# Mutations in a nanobody designed against UPF0235 protein H0Z19_03330

The target is UPF0235 protein H0Z19_03330 from Archaeoglobus.

Target sequence: MSKIEDAIKEVKDGVLISLHVSPGSKDVSFGYDEWRKAIEVKLKSPAKEGKANRELLNIFKEIFGEAEIVSGEKSRSKVLKVKGDKDSVVERLRELIG

Starting nanobody, numbered sequentially along the chain: QVQLQESGGGSVQAGGSLRLSCVASGSISRIIVMDWYRQAPGKQRELVAGINSIDITRYGDFVKGRFTISRDNAKNTVYLQMDSLKPEDTAVYYCAAELDDDGAPDGRYWGHGTQVTVSS

In silico complex, binder last:
């Protein structure tokens, strides 16, 4: 049973991903936060002037083609919508996490 | 700002059930996570259950399938159905909300709590 799948919900035109974002990190990295049932994303950009949000969106657009923040614009707890189906998004995220 | 009001607490015998409610008011459109926490005397406050804006739910390990969190968006209310209650579930239960804003000191707003007492 995939724990990553617990952070993801398929909808008509894409996939919703629950994220917990940590800005100001040394390197970009992906993990799974079992406590929050969310994909943990560490970003290099600081949490000000929308920099972390832009970095987050650029990364996810590169991976999935399209991405938008649908909840949590000013919070570390975010929901993104990306293009794809649940199985393909889960597989791609598993590869990123390791 | 958000105000949270818990209700549904009380006394019950072990093995019994209770349903807690949390009604949210104020800037409710900004709520992105709703949680239930509990605190027993002399213990730290601990997560019981949570639900996010897309209905992904999480539970504390001690819950072991006994409790269910749910939401009624039309009533701005989050529920905690508590079944198979044990004396160790005795605690004050708090509703908490995480908002999509930068004004909250710790990122959360808290209710006043409701007492749950489970007798053996």
């Amino acid at each position: 049973m995939s724990k990553i799948e617990d952070a993801i919900k398929e909808v008509k035109d894409g996939v919703l991903i629950s994220l917990h974002v940590s800005p100001g990190s040394k390197d970009v990295s992906f993990g799974y936060d079992e406590w929050r049932k969310a994909i943990e994303v560490k970003l290099k950009s600081p949490a000000k002037e929308g920099k972390a949000n832009r970095e987050l969106l650029n990364i996810f657009k590169e991976i999935f083609g399209e991405a938008e923040i649908v909840s949590g614009e000013k919070s570390r707890s975010k929901v993104l919508k990306v293009k794809g189906d649940k199985d393909s998004v889960v597989e791609r995220l598993r590869e990123l996490i390791g | 700002q958000v105000q949270l009001q818990e209700s549904g607490g009380g006394s019950v015998q072990a093995g019994g059930s209770l349903r807690l409610s949390c009604v949210a008011s104020g800037s409710i459109s900004r709520i992105i996570v709703m949680d239930w926490y509990r605190q027993a005397p002399g213990k730290q406050r601990e997560l019981v259950a949570g639900i996010n804006s897309i209905d992904i739910t999480r539970y504390g390990d001690f819950v072991k399938g006994r409790f269910t969190i749910s939401r009624d968006n039309a009533k701005n209310t989050v529920y905690l159905q508590m079944d198979s209650l044990k004396p160790e579930d005795t605690a004050v239960y708090y509703c908490a909300a995480e908002l999509d804003d930068d004004g909250a000191p710790d990122g959360r707003y808290w209710g006043h709590g409701t007492q749950v007492t489970v007798s053996s």

All structures and binding effects described here are computed predictions, and none has been measured.

## Trial 1: D100E

The prediction makes D100E a losing mutation for binding the target. In the starting design, D100 in the binder's CDR3 loop lies against target G72, E73 and K74 and hydrogen-bonds to the backbone of E73 and K74. With glutamate there, the nanobody has no reliable modelled position. The charge is unchanged, so the extra methylene probably carries the carboxylate past the spot where it fits the target backbone.

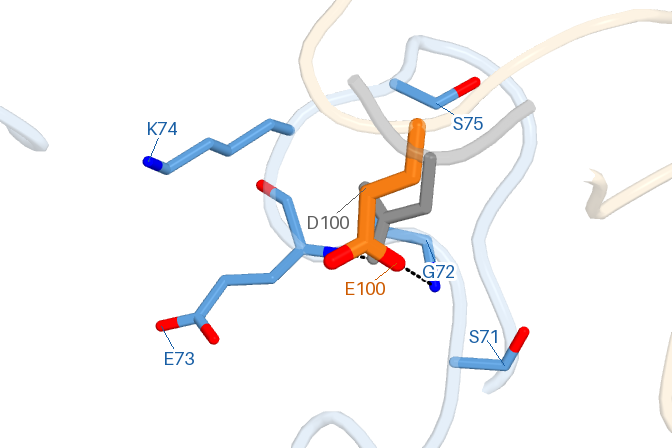
Binder mutation D100E beside target residues S71 to S75, with the old side chain in gray, the new one in orange and the target's residues in blue. The close-ups each come from a single predicted structure, whose polar contacts are dashed; the text follows the consensus of the predictions, so the two can differ.

## Trial 2: E98T

E98T is classed as affinity-reducing in the prediction. Binder E98, also in CDR3, forms hydrogen bonds with target S75 and S77, whereas the threonine variant cannot be placed with confidence. Threonine can hydrogen-bond too, but it is short and uncharged, and likely cannot engage these serines as a carboxylate does.

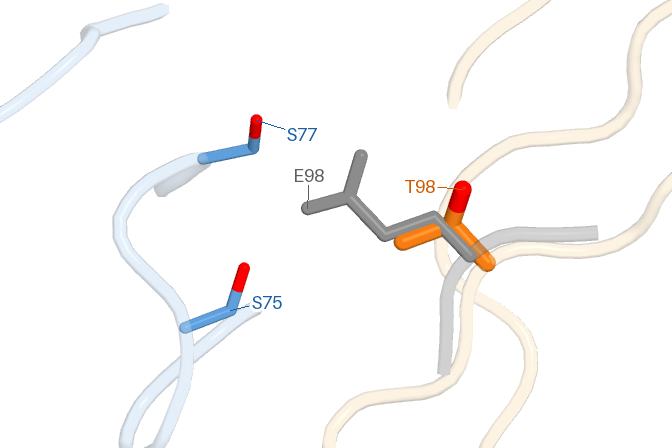
Binder mutation E98T with target S75 and S77.

## Trial 3: D100S

For binding to the target, D100S is predicted to be very harmful. The aspartate's fit against the target's G72–K74 loop gives way to an uncertain binding arrangement. Serine stays small and polar but gives up the carboxylate. Together with D100E, this suggests that the loop favors both the acidic group and the length of aspartate.

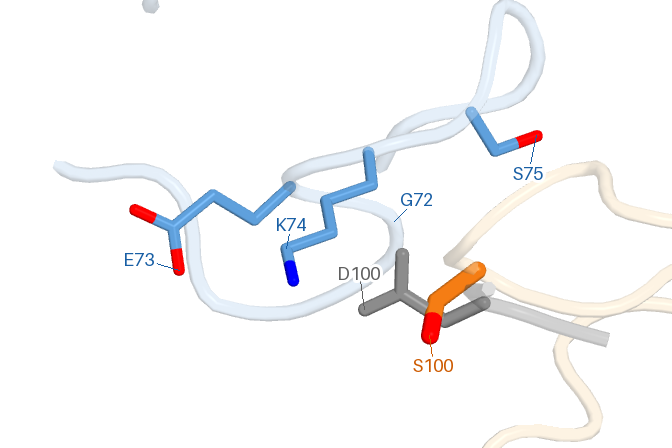
Binder mutation D100S with target G72, E73, K74 and S75.

## Trial 4: I54Q

The computed outcome of I54Q is a strongly destabilized complex. Binder I54 in CDR2 rests on L16 and V79, nonpolar residues in the target's strands, and makes a backbone hydrogen bond with target K9. No dependable arrangement emerges for the variant. A polar amide is probably a poor substitute for a branched hydrocarbon on this patch.

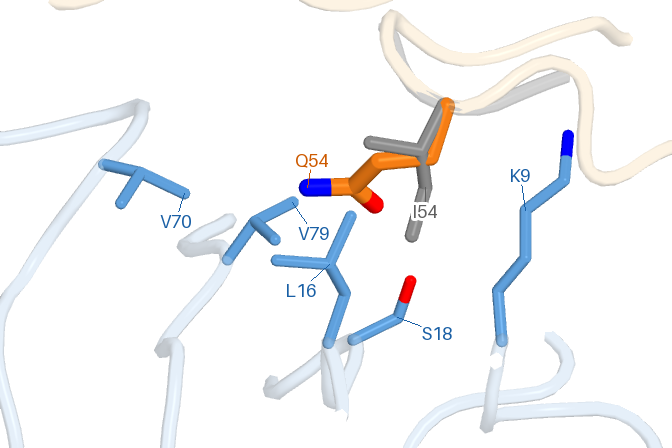
Binder mutation I54Q, overlaid on the earlier design's pose, with target K9, L16, S18, V70 and V79.

## Trial 5: D101Y

For predicted binding, D101Y is detrimental. Binder D101 in CDR3 only grazes target K74, yet the tyrosine variant has no well-defined placement. Losing a negative charge near the lysine or adding bulk to the loop could matter, but so faint a contact does not establish the cause.

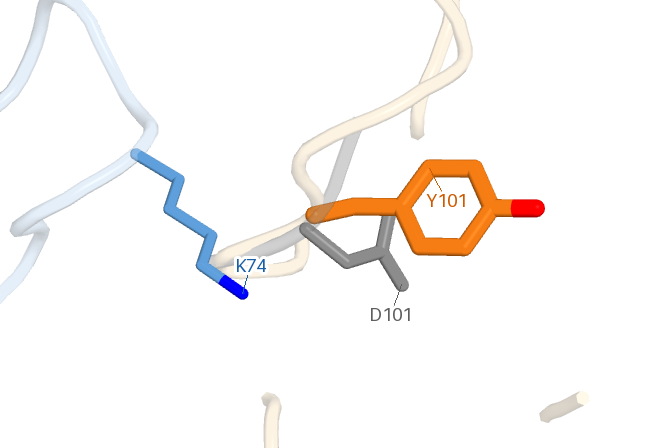
Binder mutation D101Y with target K74.

## Trial 6: I54S

I54S comes out as a heavy loser for modelled binding. Isoleucine covers target L16 and V79, and with serine the model no longer settles on a complex. A small polar residue thus fares poorly here, as the longer glutamine does, which points to a need for nonpolar bulk at binder position 54.

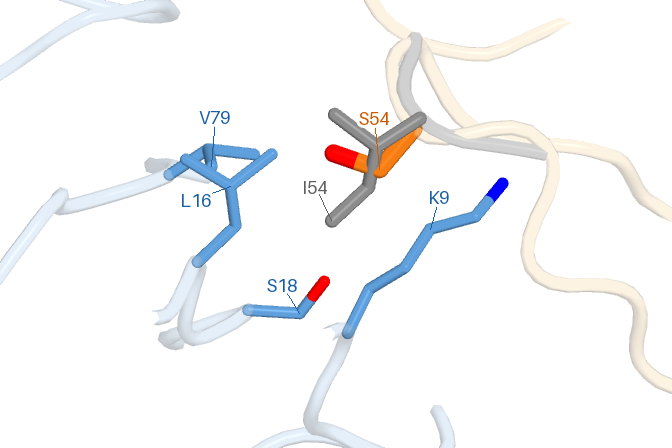
Binder mutation I54S, overlaid on the earlier design's pose, with target K9, L16, S18 and V79.

## Trial 7: D55G

The prediction marks D55G as strongly affinity-reducing. Binder D55 in CDR2 has only marginal contact with target K9, and the glycine variant's position is unresolved. That contact does not explain so large a loss. Glycine may loosen the loop between binder I54 and I56, both of which lie against the target.

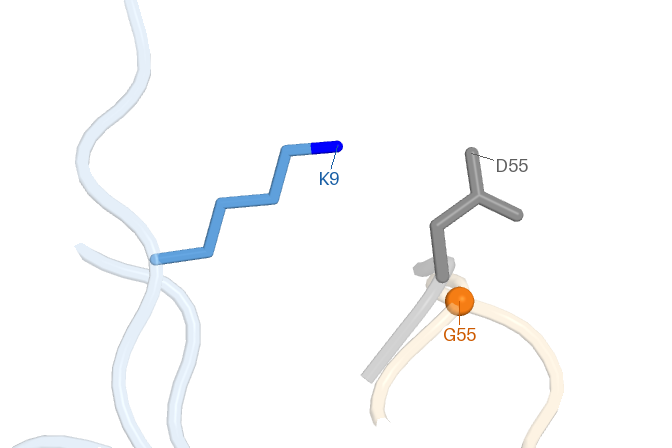
Binder mutation D55G with target K9.

## Trial 8: T57I

For binding to the target, T57I is expected to be beneficial. Both threonine and isoleucine at this CDR2 position just brush target K37, and elsewhere binder D100 stops packing against target E73. These contacts do not account for the gain. Isoleucine keeps threonine's β-branching while removing its hydroxyl, so an effect on the binder's own conformation is possible. T57I is carried forward in the best design so far.

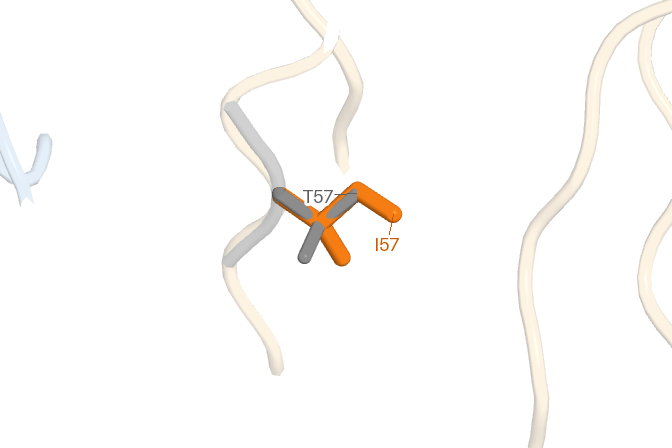
Binder mutation T57I, with no target residue near enough to be drawn.

## Trial 9: R58Y

The predicted outcome of R58Y is a more stable complex than with T57I alone. Binder R58 in CDR2 lies against target W35, R36 and K37, which puts its positive charge close to that of R36. Tyrosine keeps the same packing partners without the charge. It probably relieves repulsion while offering a ring that suits tryptophan and the long basic side chains.

Elsewhere, binder I56 gains contact with target K9, and binder R30 is no longer close to the like-charged target K74. The best design so far now carries T57I+R58Y.

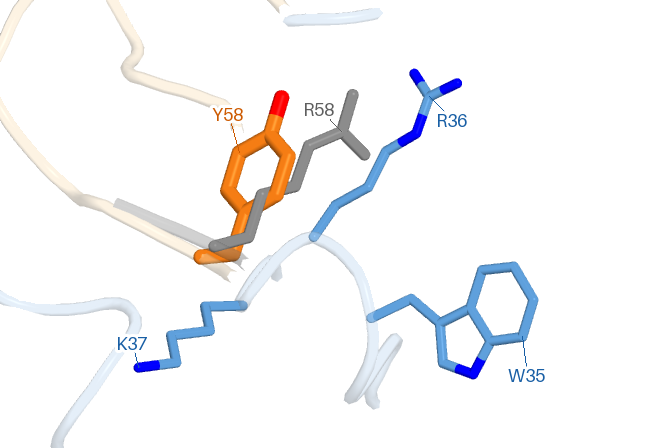
Binder mutation R58Y with target W35, R36 and K37.

## Trial 10: I54Q

On the T57I+R58Y background, I54Q is highly detrimental to predicted binding. Glutamine lies against target V70 and V79, losing the isoleucine's contact with L16 and its backbone hydrogen bond with K9.

The wider interface also shifts. Binder I56 leaves target A7, and binder Y58 leaves target R36. Binder Y37 and L47 meet target W35 and K37, respectively, while binder D61 approaches the like-charged target E34. I54 therefore appears to help hold CDR2 in register, and it is retained.

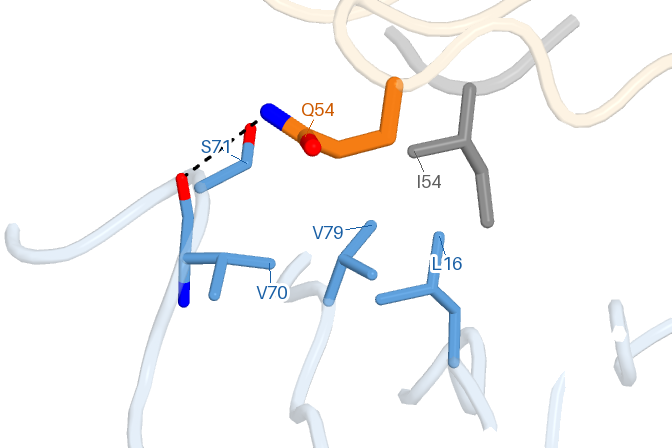
Binder mutation I54Q with target L16, V70, S71 and V79.

## Trial 11: I56N

I56N loses by a wide margin in predicted binding. In the best design so far, binder I56 in CDR2 sits against target A7 and K9, but the asparagine variant yields no trustworthy complex. Asparagine is of broadly similar size, so the likely problem is its polarity beside the alanine methyl group and the hydrocarbon part of the lysine.

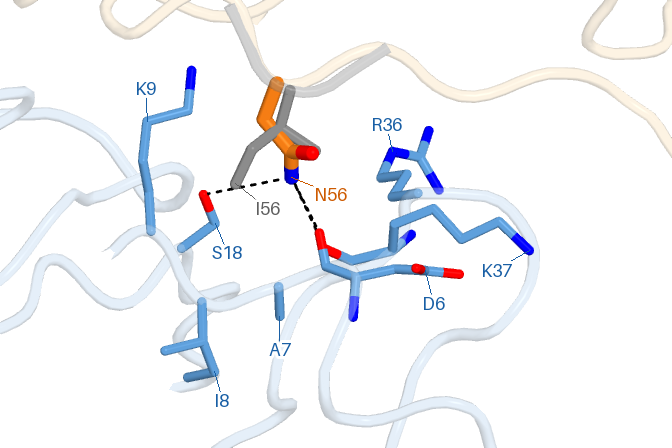
Binder mutation I56N with target residues including D6, A7, I8, K9 and K37.

## Trial 12: D102R

D102R is classed as affinity-neutral in the prediction. Binder D102 in CDR3 hardly reaches target K74, whereas arginine packs against it. Binder D35 also gains a salt bridge with target R36, and binder I56 loses contact with target K9. These changes may offset one another, or position 102 may be too peripheral for a charge reversal to matter. The mutation is not kept.

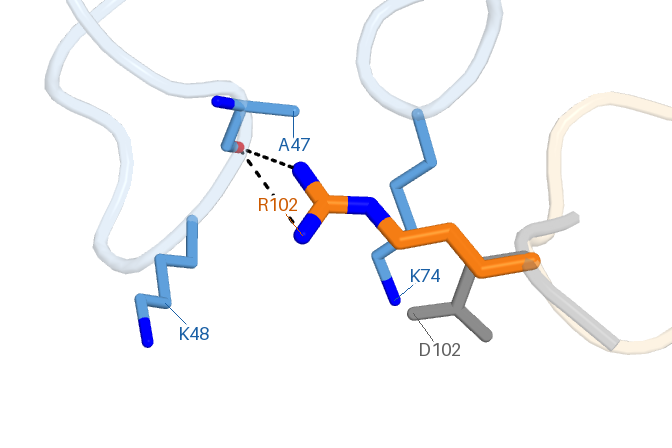
Binder mutation D102R with target A47, K48 and K74.

## Trial 13: I56S

For binding to the target, I56S is computed to be severely harmful. Isoleucine's packing against target A7 and K9 is replaced by an ill-defined placement. Serine is both smaller and more polar, so it probably offers too little nonpolar surface for this site.

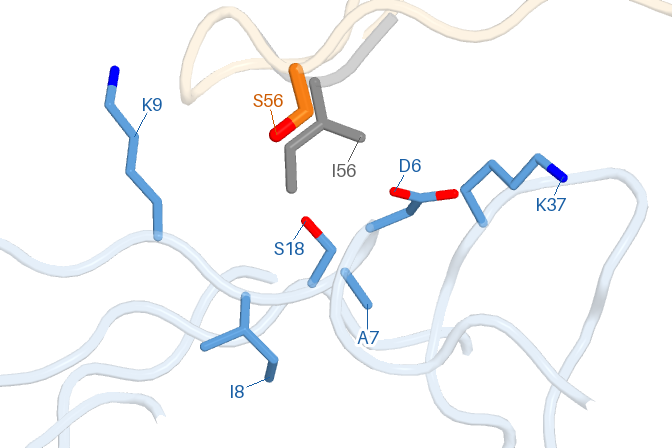
Binder mutation I56S with target D6, A7, I8, K9, S18 and K37.

## Trial 14: I56A

The modelled outcome of I56A is a much less stable complex. This variant also cannot be positioned reliably. Because alanine is nonpolar, added polarity cannot explain all the losses at binder position 56. Reaching target A7 and K9 seems to take a hydrophobic side chain of sufficient size.

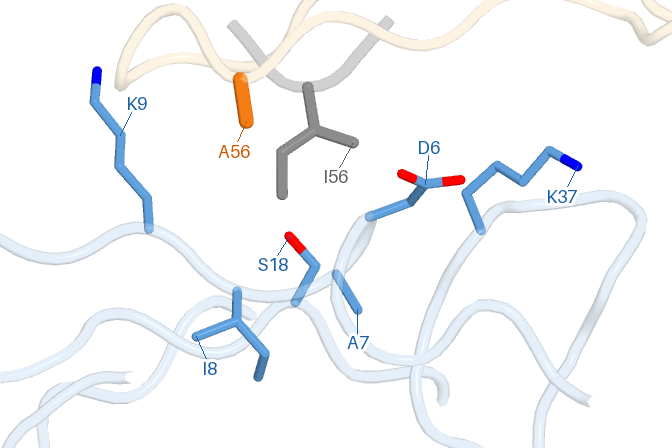
Binder mutation I56A with target D6, A7, I8, K9, S18 and K37.

## Trial 15: E98K

For predicted binding, E98K is strongly detrimental. Binder E98 hydrogen-bonds with target S75 and S77, and no convincing complex is found with lysine. The mutation replaces a hydrogen-bond acceptor with a donor and brings positive charge toward a target segment containing K74 and R76. As with E98T, the result suggests that the carboxylate matters.

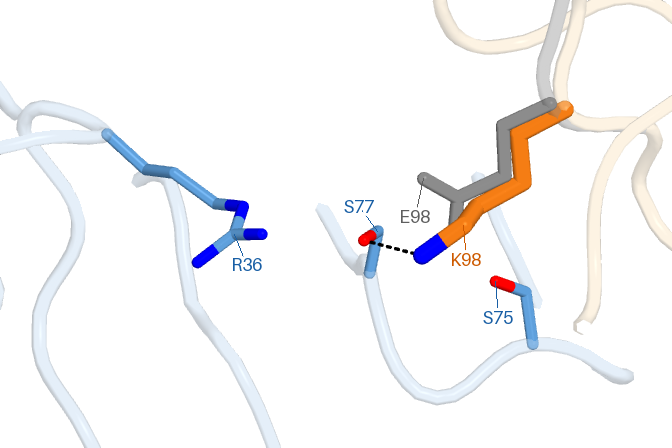
Binder mutation E98K with target R36, S75 and S77.

## Trial 16: R30E

The prediction makes R30E a big winner for binding the target. In the best design so far, binder R30 in CDR1 has no persistent target contact, whereas glutamate hydrogen-bonds with target S71. Nearby, binder I32 gains packing against target S71 and G72, and binder D35 forms a salt bridge with target R36. Binder I56 and D100 lose their packing against target K9 and K74, respectively.

The new hydrogen bond and a closer fit of CDR1 plausibly drive the gain, and an acidic residue may better suit the region around target K74. The salt bridge alone is a less likely cause, since it also appears with the neutral D102R. The best design so far becomes R30E+T57I+R58Y.

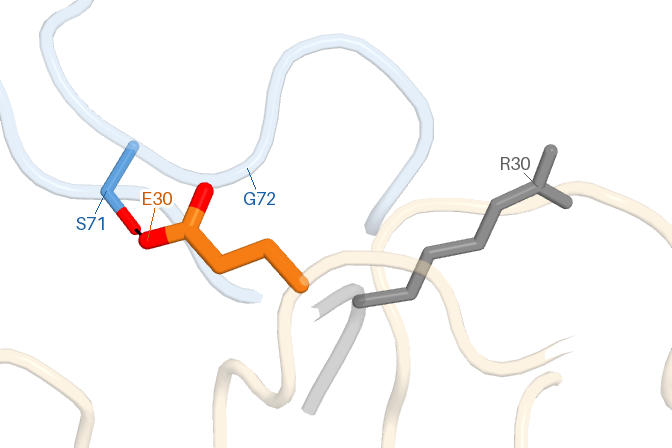
Binder mutation R30E with target S71 and G72.

## Trial 17: V33I

The prediction marks V33I as affinity-neutral. Binder V33 in CDR1 only skims target S77, and the longer isoleucine packs against it. A little more hydrocarbon against a polar serine probably adds little, and valine is retained.

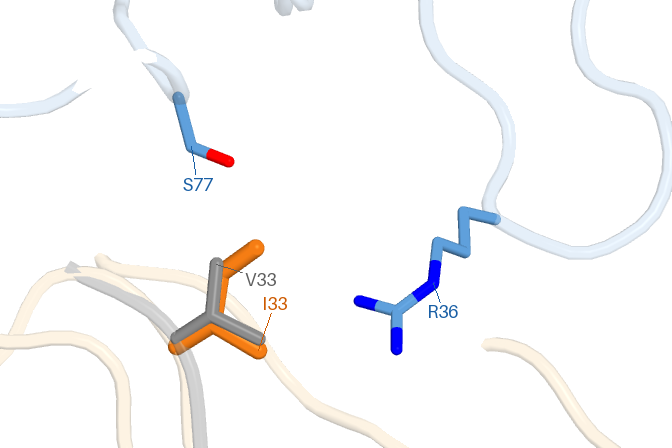
Binder mutation V33I with target R36 and S77.

## Final design: R30E+T57I+R58Y

The best design overall carries R30E+T57I+R58Y. It is predicted to bind far better than the starting nanobody, and its interface is modelled with confidence.

Final sequence: QVQLQESGGGSVQAGGSLRLSCVASGSISEIIVMDWYRQAPGKQRELVAGINSIDIIYYGDFVKGRFTISRDNAKNTVYLQMDSLKPEDTAVYYCAAELDDDGAPDGRYWGHGTQVTVSS

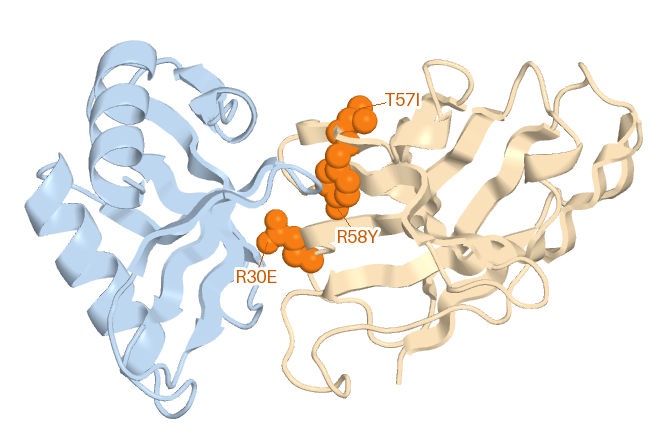
The whole final complex, with the target in pale blue, the binder in pale orange and the side chains that differ from the start as orange spheres.

## What the predictions favor against this target

The predictions favor sizeable hydrophobic side chains in CDR2. In the final complex, binder I54 covers target L16 and V79, and binder I56 meets target A7 and K37. Beside them, binder N52 and S53 hydrogen-bond with target S18 and S71, although neither position is varied. At binder position 58, an uncharged aromatic ring is preferred to arginine against target W35, R36 and K37. Isoleucine is preferred to threonine at position 57, for reasons the contacts leave open.

Along the target's S71–S77 segment, the predictions favor well-placed acidic residues. Binder E30 bonds with target S71, binder E98 with target S77, and binder D100 with the backbone of target E73 and K74. Binder I32 adds packing along the same segment, while binder D35 and Y37 engage target R36.

The changes to avoid in the binder are small or polar residues at positions 54 and 56, loss of the carboxylate at 98 or 100, and even a longer acid at 100. Light contact does not make a position safe to change: D102R and V33I are tolerated, but D55G and D101Y both weaken predicted binding, so aspartate is favored at 55 and 101.